Client: What is the target, and where does the binder sit?

Consultant: It is an Actinomycetes protein listed under the sugar name dTDP-3-amino-3,4,6-trideoxy-alpha-D-glucopyranose. The site spans strands, helices and loops, mixing hydrophobic patches with charged side chains.

Client: The target sequence is: MPAKTGIYGAGDIYDTIYQGRGKDYRAEAATVTRHIRSRNPEAAALLDVGCGTGGHLRHFADDFDRVEGVDLAEGMLAVCRREYPDIPVAVGDMRALRTGRRYDAIVSLFSAVGNLTGTDELDATLRSFADHLEVGGVVVVEPWWFPENFTADHVGAAVVTVGDRTVARVSHTVRDSDTASRMEVHYIVAEPAQGAEHFTDTHVMSLYGREQYEAAFVRAGLTVEYVPGEFDGNGLFIGVKGGDL

The starting 75-residue minibinder is: SELEEELEEVMEEMANISGMSPEEAEALSIQLFALIADIQKEAEDDDEDPEEKEEVIEVARDFLSMFDFFLDKMQ

Structure prediction before any mutation:
């Protein structure tokens, strides 16, 4: 089967990288589907929040009558649209979803919620999810690390010459505070005639505690259950909207 | 274009990361970074299809950022 030309094949390549390192999008989607169906057997419509290039979403499409995705990263969505043109995706902010629809399930996987800052944003996000659920609808959230489980001691460094250009890359992740981890990737680029320039890409991920996740579900009017041991250690938070409690 | 073909080749090489050391994966991140910079420079010099070039740059930048994050998460 011919690969997509150029950058538009990025989704397949990214999925291959993850699968080669032990991530199984199909198995993860099946696990999430089982948790949804055990609590809402009739679930038909699913929204994937933080869907990226559609790694999980493509498999949810086999299990649900209607699947949709949102993400803030327009580049990832461009890939998703080209790979899976029959699956609607749009730019969306988990803190204030505006899909205009309600769903039987909302999922946010791959620790996407770790990109939120402070408990106010986590609360807003869970309220936003609850507002877009039908009664009896299910929320599934894969958390980032809890503070007590986070260890950061990695420093990476590499130098490569590409043409006349030398690029140094240094990466590290630190515990930025009691409540945050910070990954920095530094690039230094030098050319003979132009000297050196510095670029930094920074990822700040909030280290919410288990109790903070649970409180956000409850404040949003959702039940909550934490299922440890799923997804290689971070587990899943699962909640149900409304009338069941 | 030639730069876009090189981009595809680097990204396909990144797909063979299974069994690579972290240092090898970081070197591929560098190669992709450099190609993005070259495509961006080409787009500044060539205005024939700025919307397509902007999309290519945006996709590649997002891919690099997520790839770098993934390396940290999986280590």
């Amino acid at each position: 089967m011919p690969a997509k030309t150029g950058i538009y094949g990025a989704g397949d390549i990214y999925d291959t990288i993850y699968q080669g390192r032990g991530k199984d999008y199909r198995a993860e989607a099946a696990t999430v589907t089982r948790h949804i169906r055990s609590r809402n057997p009739e679930a038909a419509a699913l929204l994937d929040v933080g869907c990226g290039t559609g790694g999980h979403l493509r498999h949810f499409a086999d299990d649900f009558d209607r699947v949709e995705g949102v993400d803030l990263a327009e580049g990832m969505l461009a890939v998703c649209r080209r790979e899976y043109p029959d699956i609607p995706v749009a730019v969306g902010d988990m803190r204030a979803l505006r899909t205009g629809r309600r769903y039987d399930a909302i999922v946010s996987l791959f620790s996407a919620v770790g990109n939120l800052t402070g408990t106010d944003e986590l609360d807003a996000t869970l309220r936003s999810f609850a507002d877009h659920l039908e009664v009896g609808g299910v929320v599934v959230v894969e958390p980032w690390w809890f503070p007590e489980n986070f260890t950061a001691d990695h420093v990476g460094a590499a130098v490569v010459t590409v043409g006349d250009r030398t690029v140094a890359r240094v990466s590290h992740t630190v515990r930025d505070s009691d409540t945050a981890s910070r990954m920095e990737v530094h690039y230094i680029v030098a050319e003979p005639a132009q000297g050196a320039e510095h670029f930094t890409d920074t990822h700040v991920m909030s280290l919410y505690g288990r109790e903070q996740y649970e409180a956000a579900f409850v404040r949003a009017g959702l039940t909550v259950e934490y299922v440890p041991g799923e997804f290689d250690g971070n587990g899943l938070f699962i909640g149900v909207k409304g009338g069941d409690l | 274009s030639e730069l876009e073909e090189e981009l595809e080749e680097v990204m396909e090489e990144m797909a063979n990361i299974s069994g690579m050391s972290p240092e090898e994966a970081e070197a591929l991140s560098i190669q992709l970074f450099a190609l993005i910079a070259d495509i961006q420079k080409e787009a500044e010099d060539d205005d024939e299809d700025p919307e397509e070039k902007e999309e290519v740059i945006e996709v590649a930048r997002d891919f690099l950022s997520m790839f770098d994050f993934f390396l940290d998460k999986m280590q």

What kind of evidence do we have?

Consultant: Every structure and binding outcome here is a computer prediction, with nothing measured.

Client: What does the binder swap S18E do?

Consultant: Ser18, in a binder loop, rests against target Gly20. The variant scores below the start, which remains the current lead. It has no reliable placement, so contacts cannot explain why.

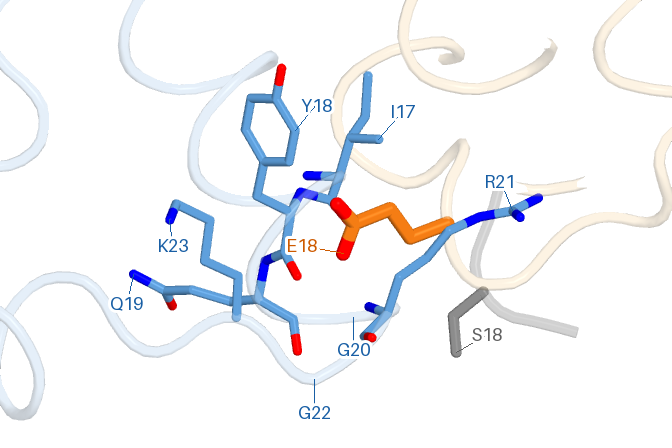
S18E laid onto the earlier pose near target Gly20 and Arg21, with the old side chain gray, the new orange and target residues blue. These views use one predicted model apiece and draw its polar contacts as dashes; the text follows the consensus of the predictions, so the two can differ.

Client: And E8F with F69I?

Consultant: In binder helix 1, Glu8 hydrogen-bonds to target Gly6's backbone; in helix 3, Phe69 touches target Trp144, His203 and Met205. The modelled interface improves, making this the current lead. The binder shifts: Phe8 meets target Arg82, Ile69 keeps His203 and Met205, and binder Glu12 gains a salt bridge to Arg82. Either swap could be responsible.

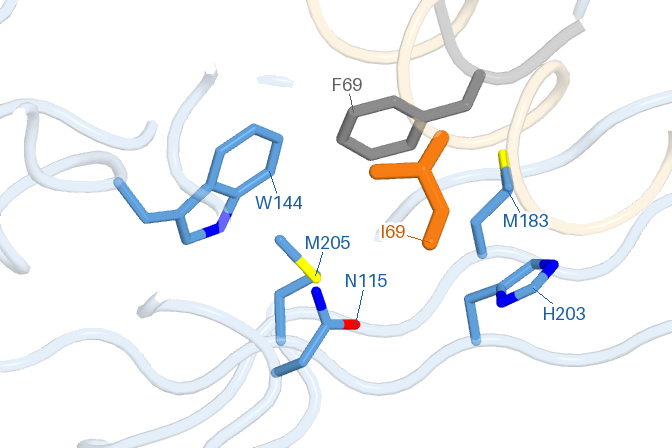
F69I beside target Trp144, His203 and Met205.

Client: What about S21L, F33L and F67M?

Consultant: Binder Ser21 and Phe67 lack steady contacts, while Phe33, in helix 2, lies against target Tyr187, Val189 and Phe199. The set is expected to hurt. Leu21 reaches target Tyr18, Leu33 keeps the same partners, and Met67 finds none. Leucine may fill that aromatic patch less well, though its effect isn't isolated.

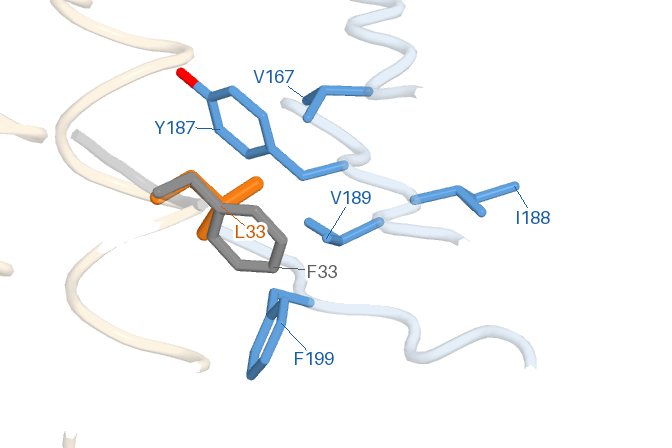
F33L against target Tyr187, Val189 and Phe199.

Client: How do S21E and E26D fare?

Consultant: Binder Ser21 has no regular partner; Glu26 touches target Ala158 and pairs with Arg169. This variant scores below the current lead. Asp26 keeps both contacts and Glu21 makes none. Binder Ile17 loses target Lys23 and Tyr25, so the cost may be indirect.

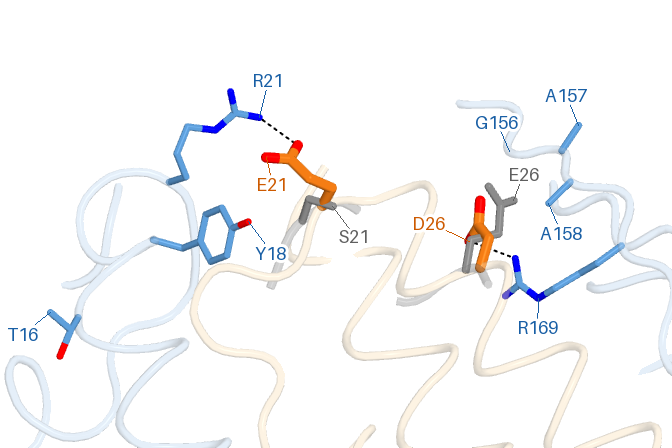
E26D and S21E, with target Tyr18, Ala158 and Arg169.

Client: And D72Q?

Consultant: Asp72, in binder helix 3, hydrogen-bonds to target Thr173 and touches Met183. The modelled interface deteriorates sharply. No dependable pose emerges, but the longer, neutral glutamine may fit that spot poorly.

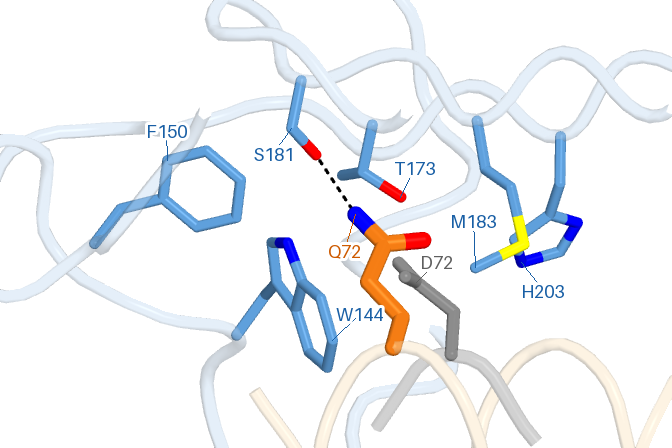
D72Q near target Thr173 and Met183.

Client: What happens with A34L, V59I and F70M?

Consultant: Binder Ala34's backbone hydrogen-bonds to target Arg165, Val59 touches target Gly75, and Phe70 meets target Lys23 and Phe110. The combination is predicted to be beneficial and becomes the current lead. Leu34 nestles against target Val162, Arg165 and Val167, Ile59 grazes target Gly75 and Ala78, and Met70 contacts target Met76 and Phe110. Covering the valines with leucine plausibly helps, but no swap earns credit alone.

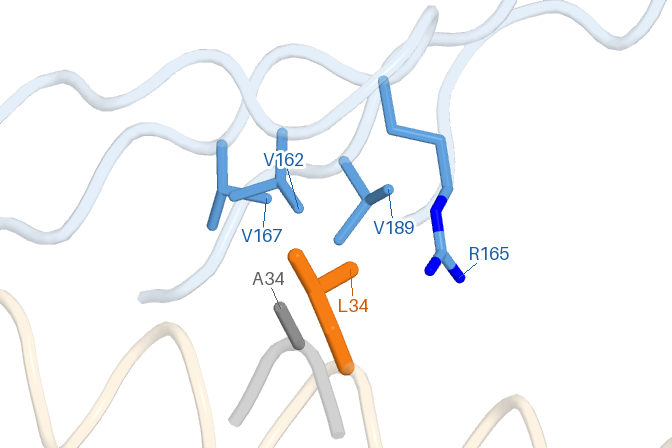
A34L among target Val162, Arg165 and Val167.

Client: And F8I with D62E?

Consultant: Binder Phe8 leans on target Arg82. Binder Asp62 touches target Ala73 and Gly75 and hydrogen-bonds to the Glu74 and Gly75 backbone. The variant scores far below the current lead. Ile8 still meets Arg82, while Glu62 keeps the hydrogen bonds but loses the packing. Either the longer acid or the missing ring could matter.

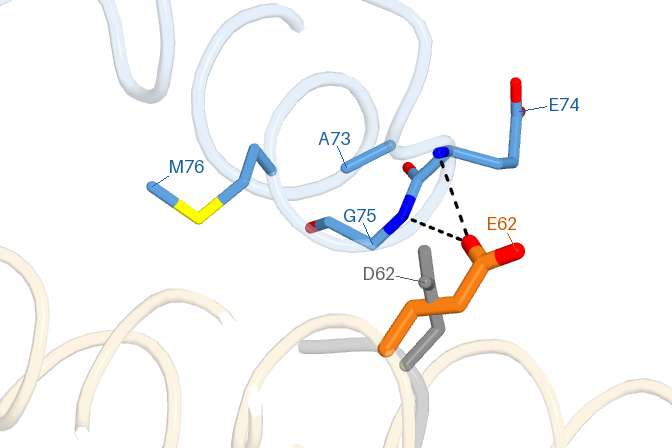
D62E beside target Ala73, Glu74 and Gly75.

Client: What does F67P do?

Consultant: Binder Phe67 only brushes target Met76. The swap is predicted to be strongly deleterious, and no trustworthy pose results. Proline lacks the backbone hydrogen a helix needs, so it probably distorts helix 3, which carries many contacts.

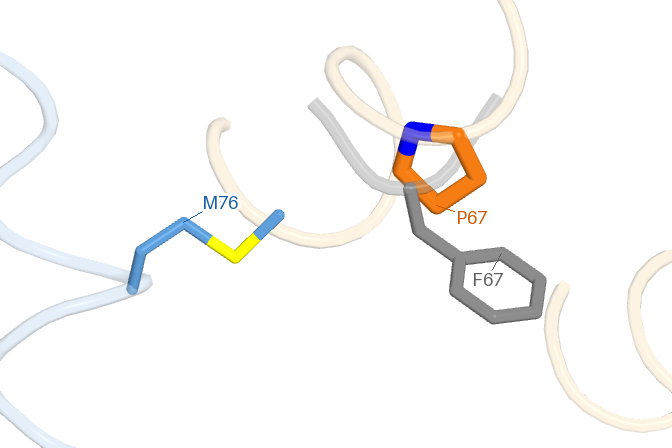
F67P laid onto the earlier pose near target Met76.

Client: How about E26Y?

Consultant: Binder Glu26 lies against target Ala158 and Arg169, forming a salt bridge with the latter. The modelled interface deteriorates. Tyr26 touches both and adds target Gly156, but that packing apparently cannot replace the charge pair. Binder Gln75 also loses its hydrogen bond to target His154.

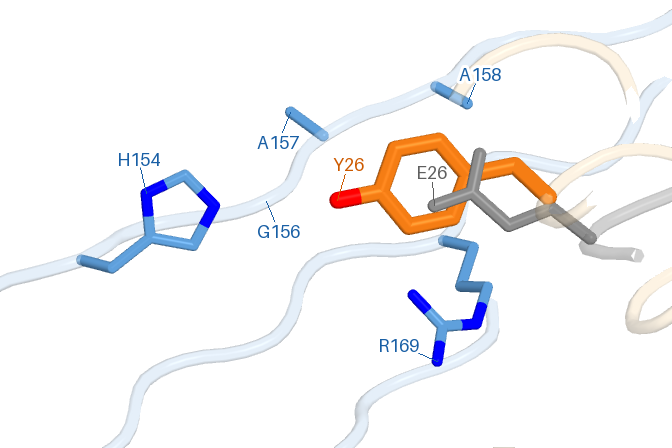
E26Y near target Gly156, Ala158 and Arg169.

Client: And E12A, F63P and D72E together?

Consultant: Binder Glu12 pairs with target Arg82 beside Glu83; Phe63 touches target Thr53, Gly75, Met76 and Val79; Asp72 bonds to target Thr173. These swaps are expected to hurt badly, leaving the placement uncertain. A proline within helix 3 is one suspect among the three.

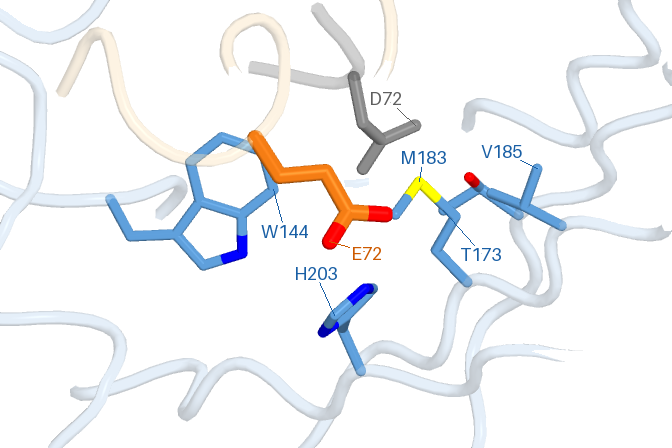
D72E laid onto the earlier pose near target Trp144, Thr173 and Met183.

Client: What about D72E alone?

Consultant: Binder Asp72 contacts target Thr173 and Met183. This variant also scores far below the current lead, without a reliable pose. Glutamate keeps the charge and glutamine removes it, yet both fare badly, suggesting that aspartate's shorter reach matters.

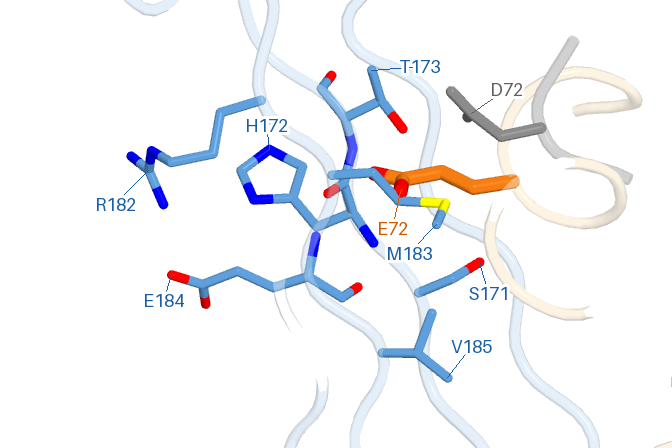
D72E laid onto the earlier pose beside target Thr173, Met183 and Val185.

Client: And S18E on the current lead?

Consultant: Binder Ser18 now hydrogen-bonds to target Lys23's backbone and touches Tyr25. The modelled interface improves greatly, and this becomes the current lead. Glu18 lies against target Asp24 and Tyr25 and bonds to Tyr25's backbone, despite Asp24's like charge. Binder Ile17 regains target Lys23 and Phe110. The same swap scores below the starting design, so the loop's changed surroundings probably make the difference.

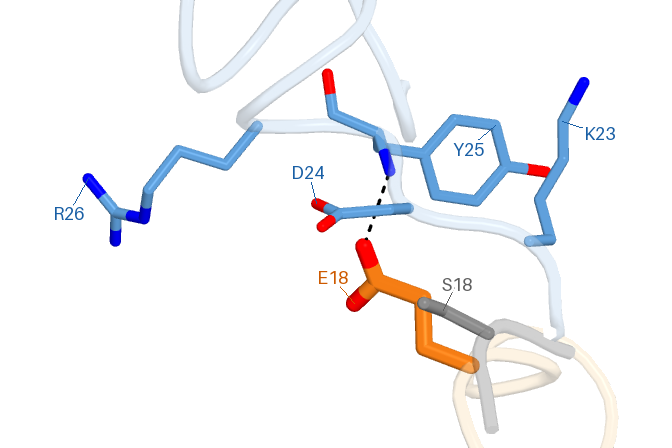
S18E beside target Lys23, Asp24 and Tyr25.

Client: What do E12Y, F63Q and M74D do?

Consultant: Binder Glu12 pairs with target Arg82, Phe63 covers the patch around target Met76, and Met74 touches target Lys23 and Phe110. The set is predicted to be highly deleterious. The binder shifts, Tyr12 and Gln63 merely skim target Glu83 and Met76 respectively, and Asp74 approaches target Asp232. A lost salt bridge, poorer hydrophobic packing and repulsion may all contribute.

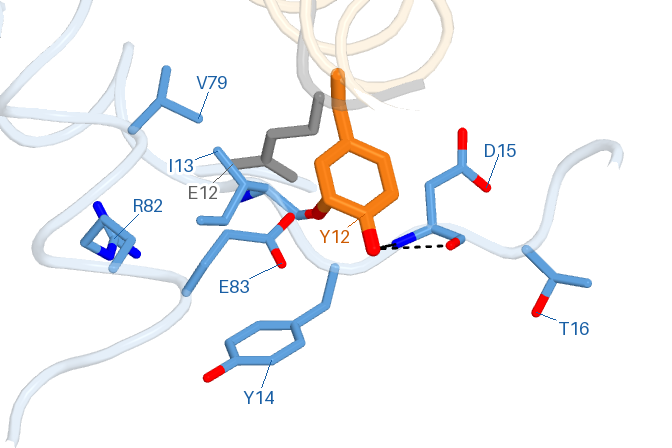
E12Y near target Arg82 and Glu83.

Client: How about P22T?

Consultant: Pro22, in binder helix 2, makes no lasting target contact. The swap is predicted to be neutral and isn't kept. Thr22 has no steady partner either, which likely explains the indifference.

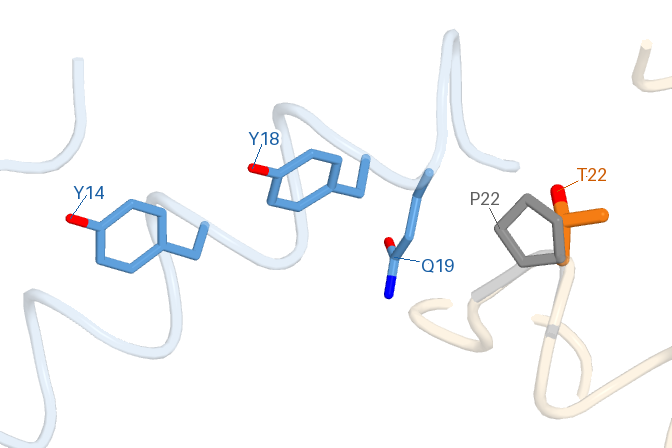
P22T with target Tyr14, Tyr18 and Gln19.

Client: And E18P?

Consultant: Binder Glu18 touches target Asp24 and Tyr25, bonding to the latter's backbone. The variant scores below the current lead. Pro18 retains only the Tyr25 packing, and binder Ile17 loses target Lys23, Tyr25 and Phe110. Proline may bend the loop unfavorably as well as removing the hydrogen bond.

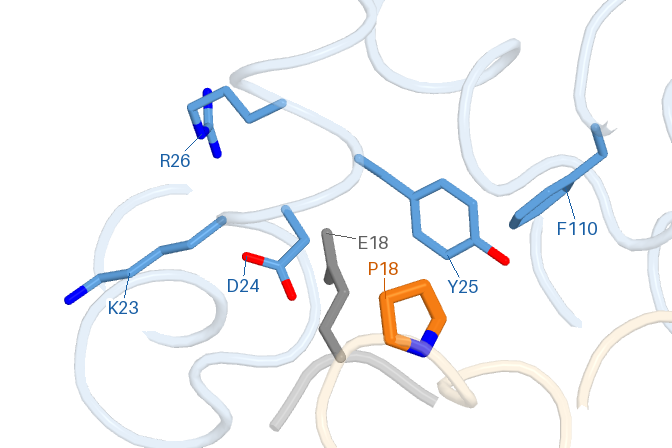
E18P near target Asp24, Tyr25 and Phe110.

Client: What does S65F do?

Consultant: Ser65, in binder helix 3, hydrogen-bonds to target Asp201. The modelled interface deteriorates severely. Phe65 touches target His203 instead, and binder Asp68 loses its bond to target Tyr187. The ring probably disrupts a polar cluster suited to a small hydroxyl.

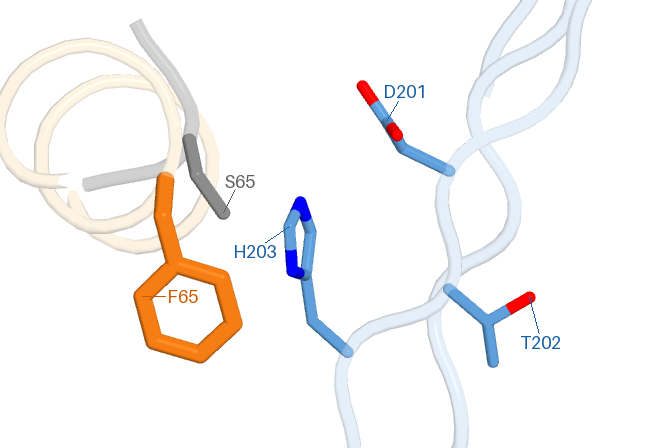
S65F beside target Asp201 and His203.

Client: Which design comes out best overall?

Consultant: The one carrying E8F, S18E, A34L, V59I, F69I and F70M, which scores far above the start with a confidently predicted interface. Its sequence is: SELEEELFEVMEEMANIEGMSPEEAEALSIQLFLLIADIQKEAEDDDEDPEEKEEVIEIARDFLSMFDIMLDKMQ

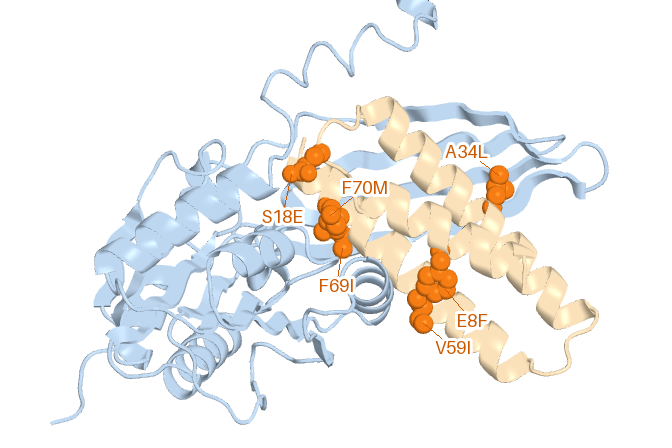
The final complex, with the target pale blue, the binder pale orange and side chains differing from the start as orange spheres.

Client: So what does this target want from a binder?

Consultant: The predictions favor hydrophobic side chains on two patches: binder Ile30, Phe33 and Leu34 over the target's valine-rich strands, and binder Phe63, Met66, Met70 and Met74 around target Met76 and Phe110. Binder Phe8 and Glu12 engage target Arg82. Support for these comes from contacts and combined swaps.

Single swaps give clearer guidance on the binder's polar positions: a short acid at 72, a small hydrogen-bonding group at 65, and a negative charge at 26 facing target Arg169. Glutamate at 18 is favored where the loop can reach target Tyr25's backbone.

The predictions argue against lengthening binder Asp72, putting aromatic rings at 26 or 65, and placing proline within helix 3 or at 18.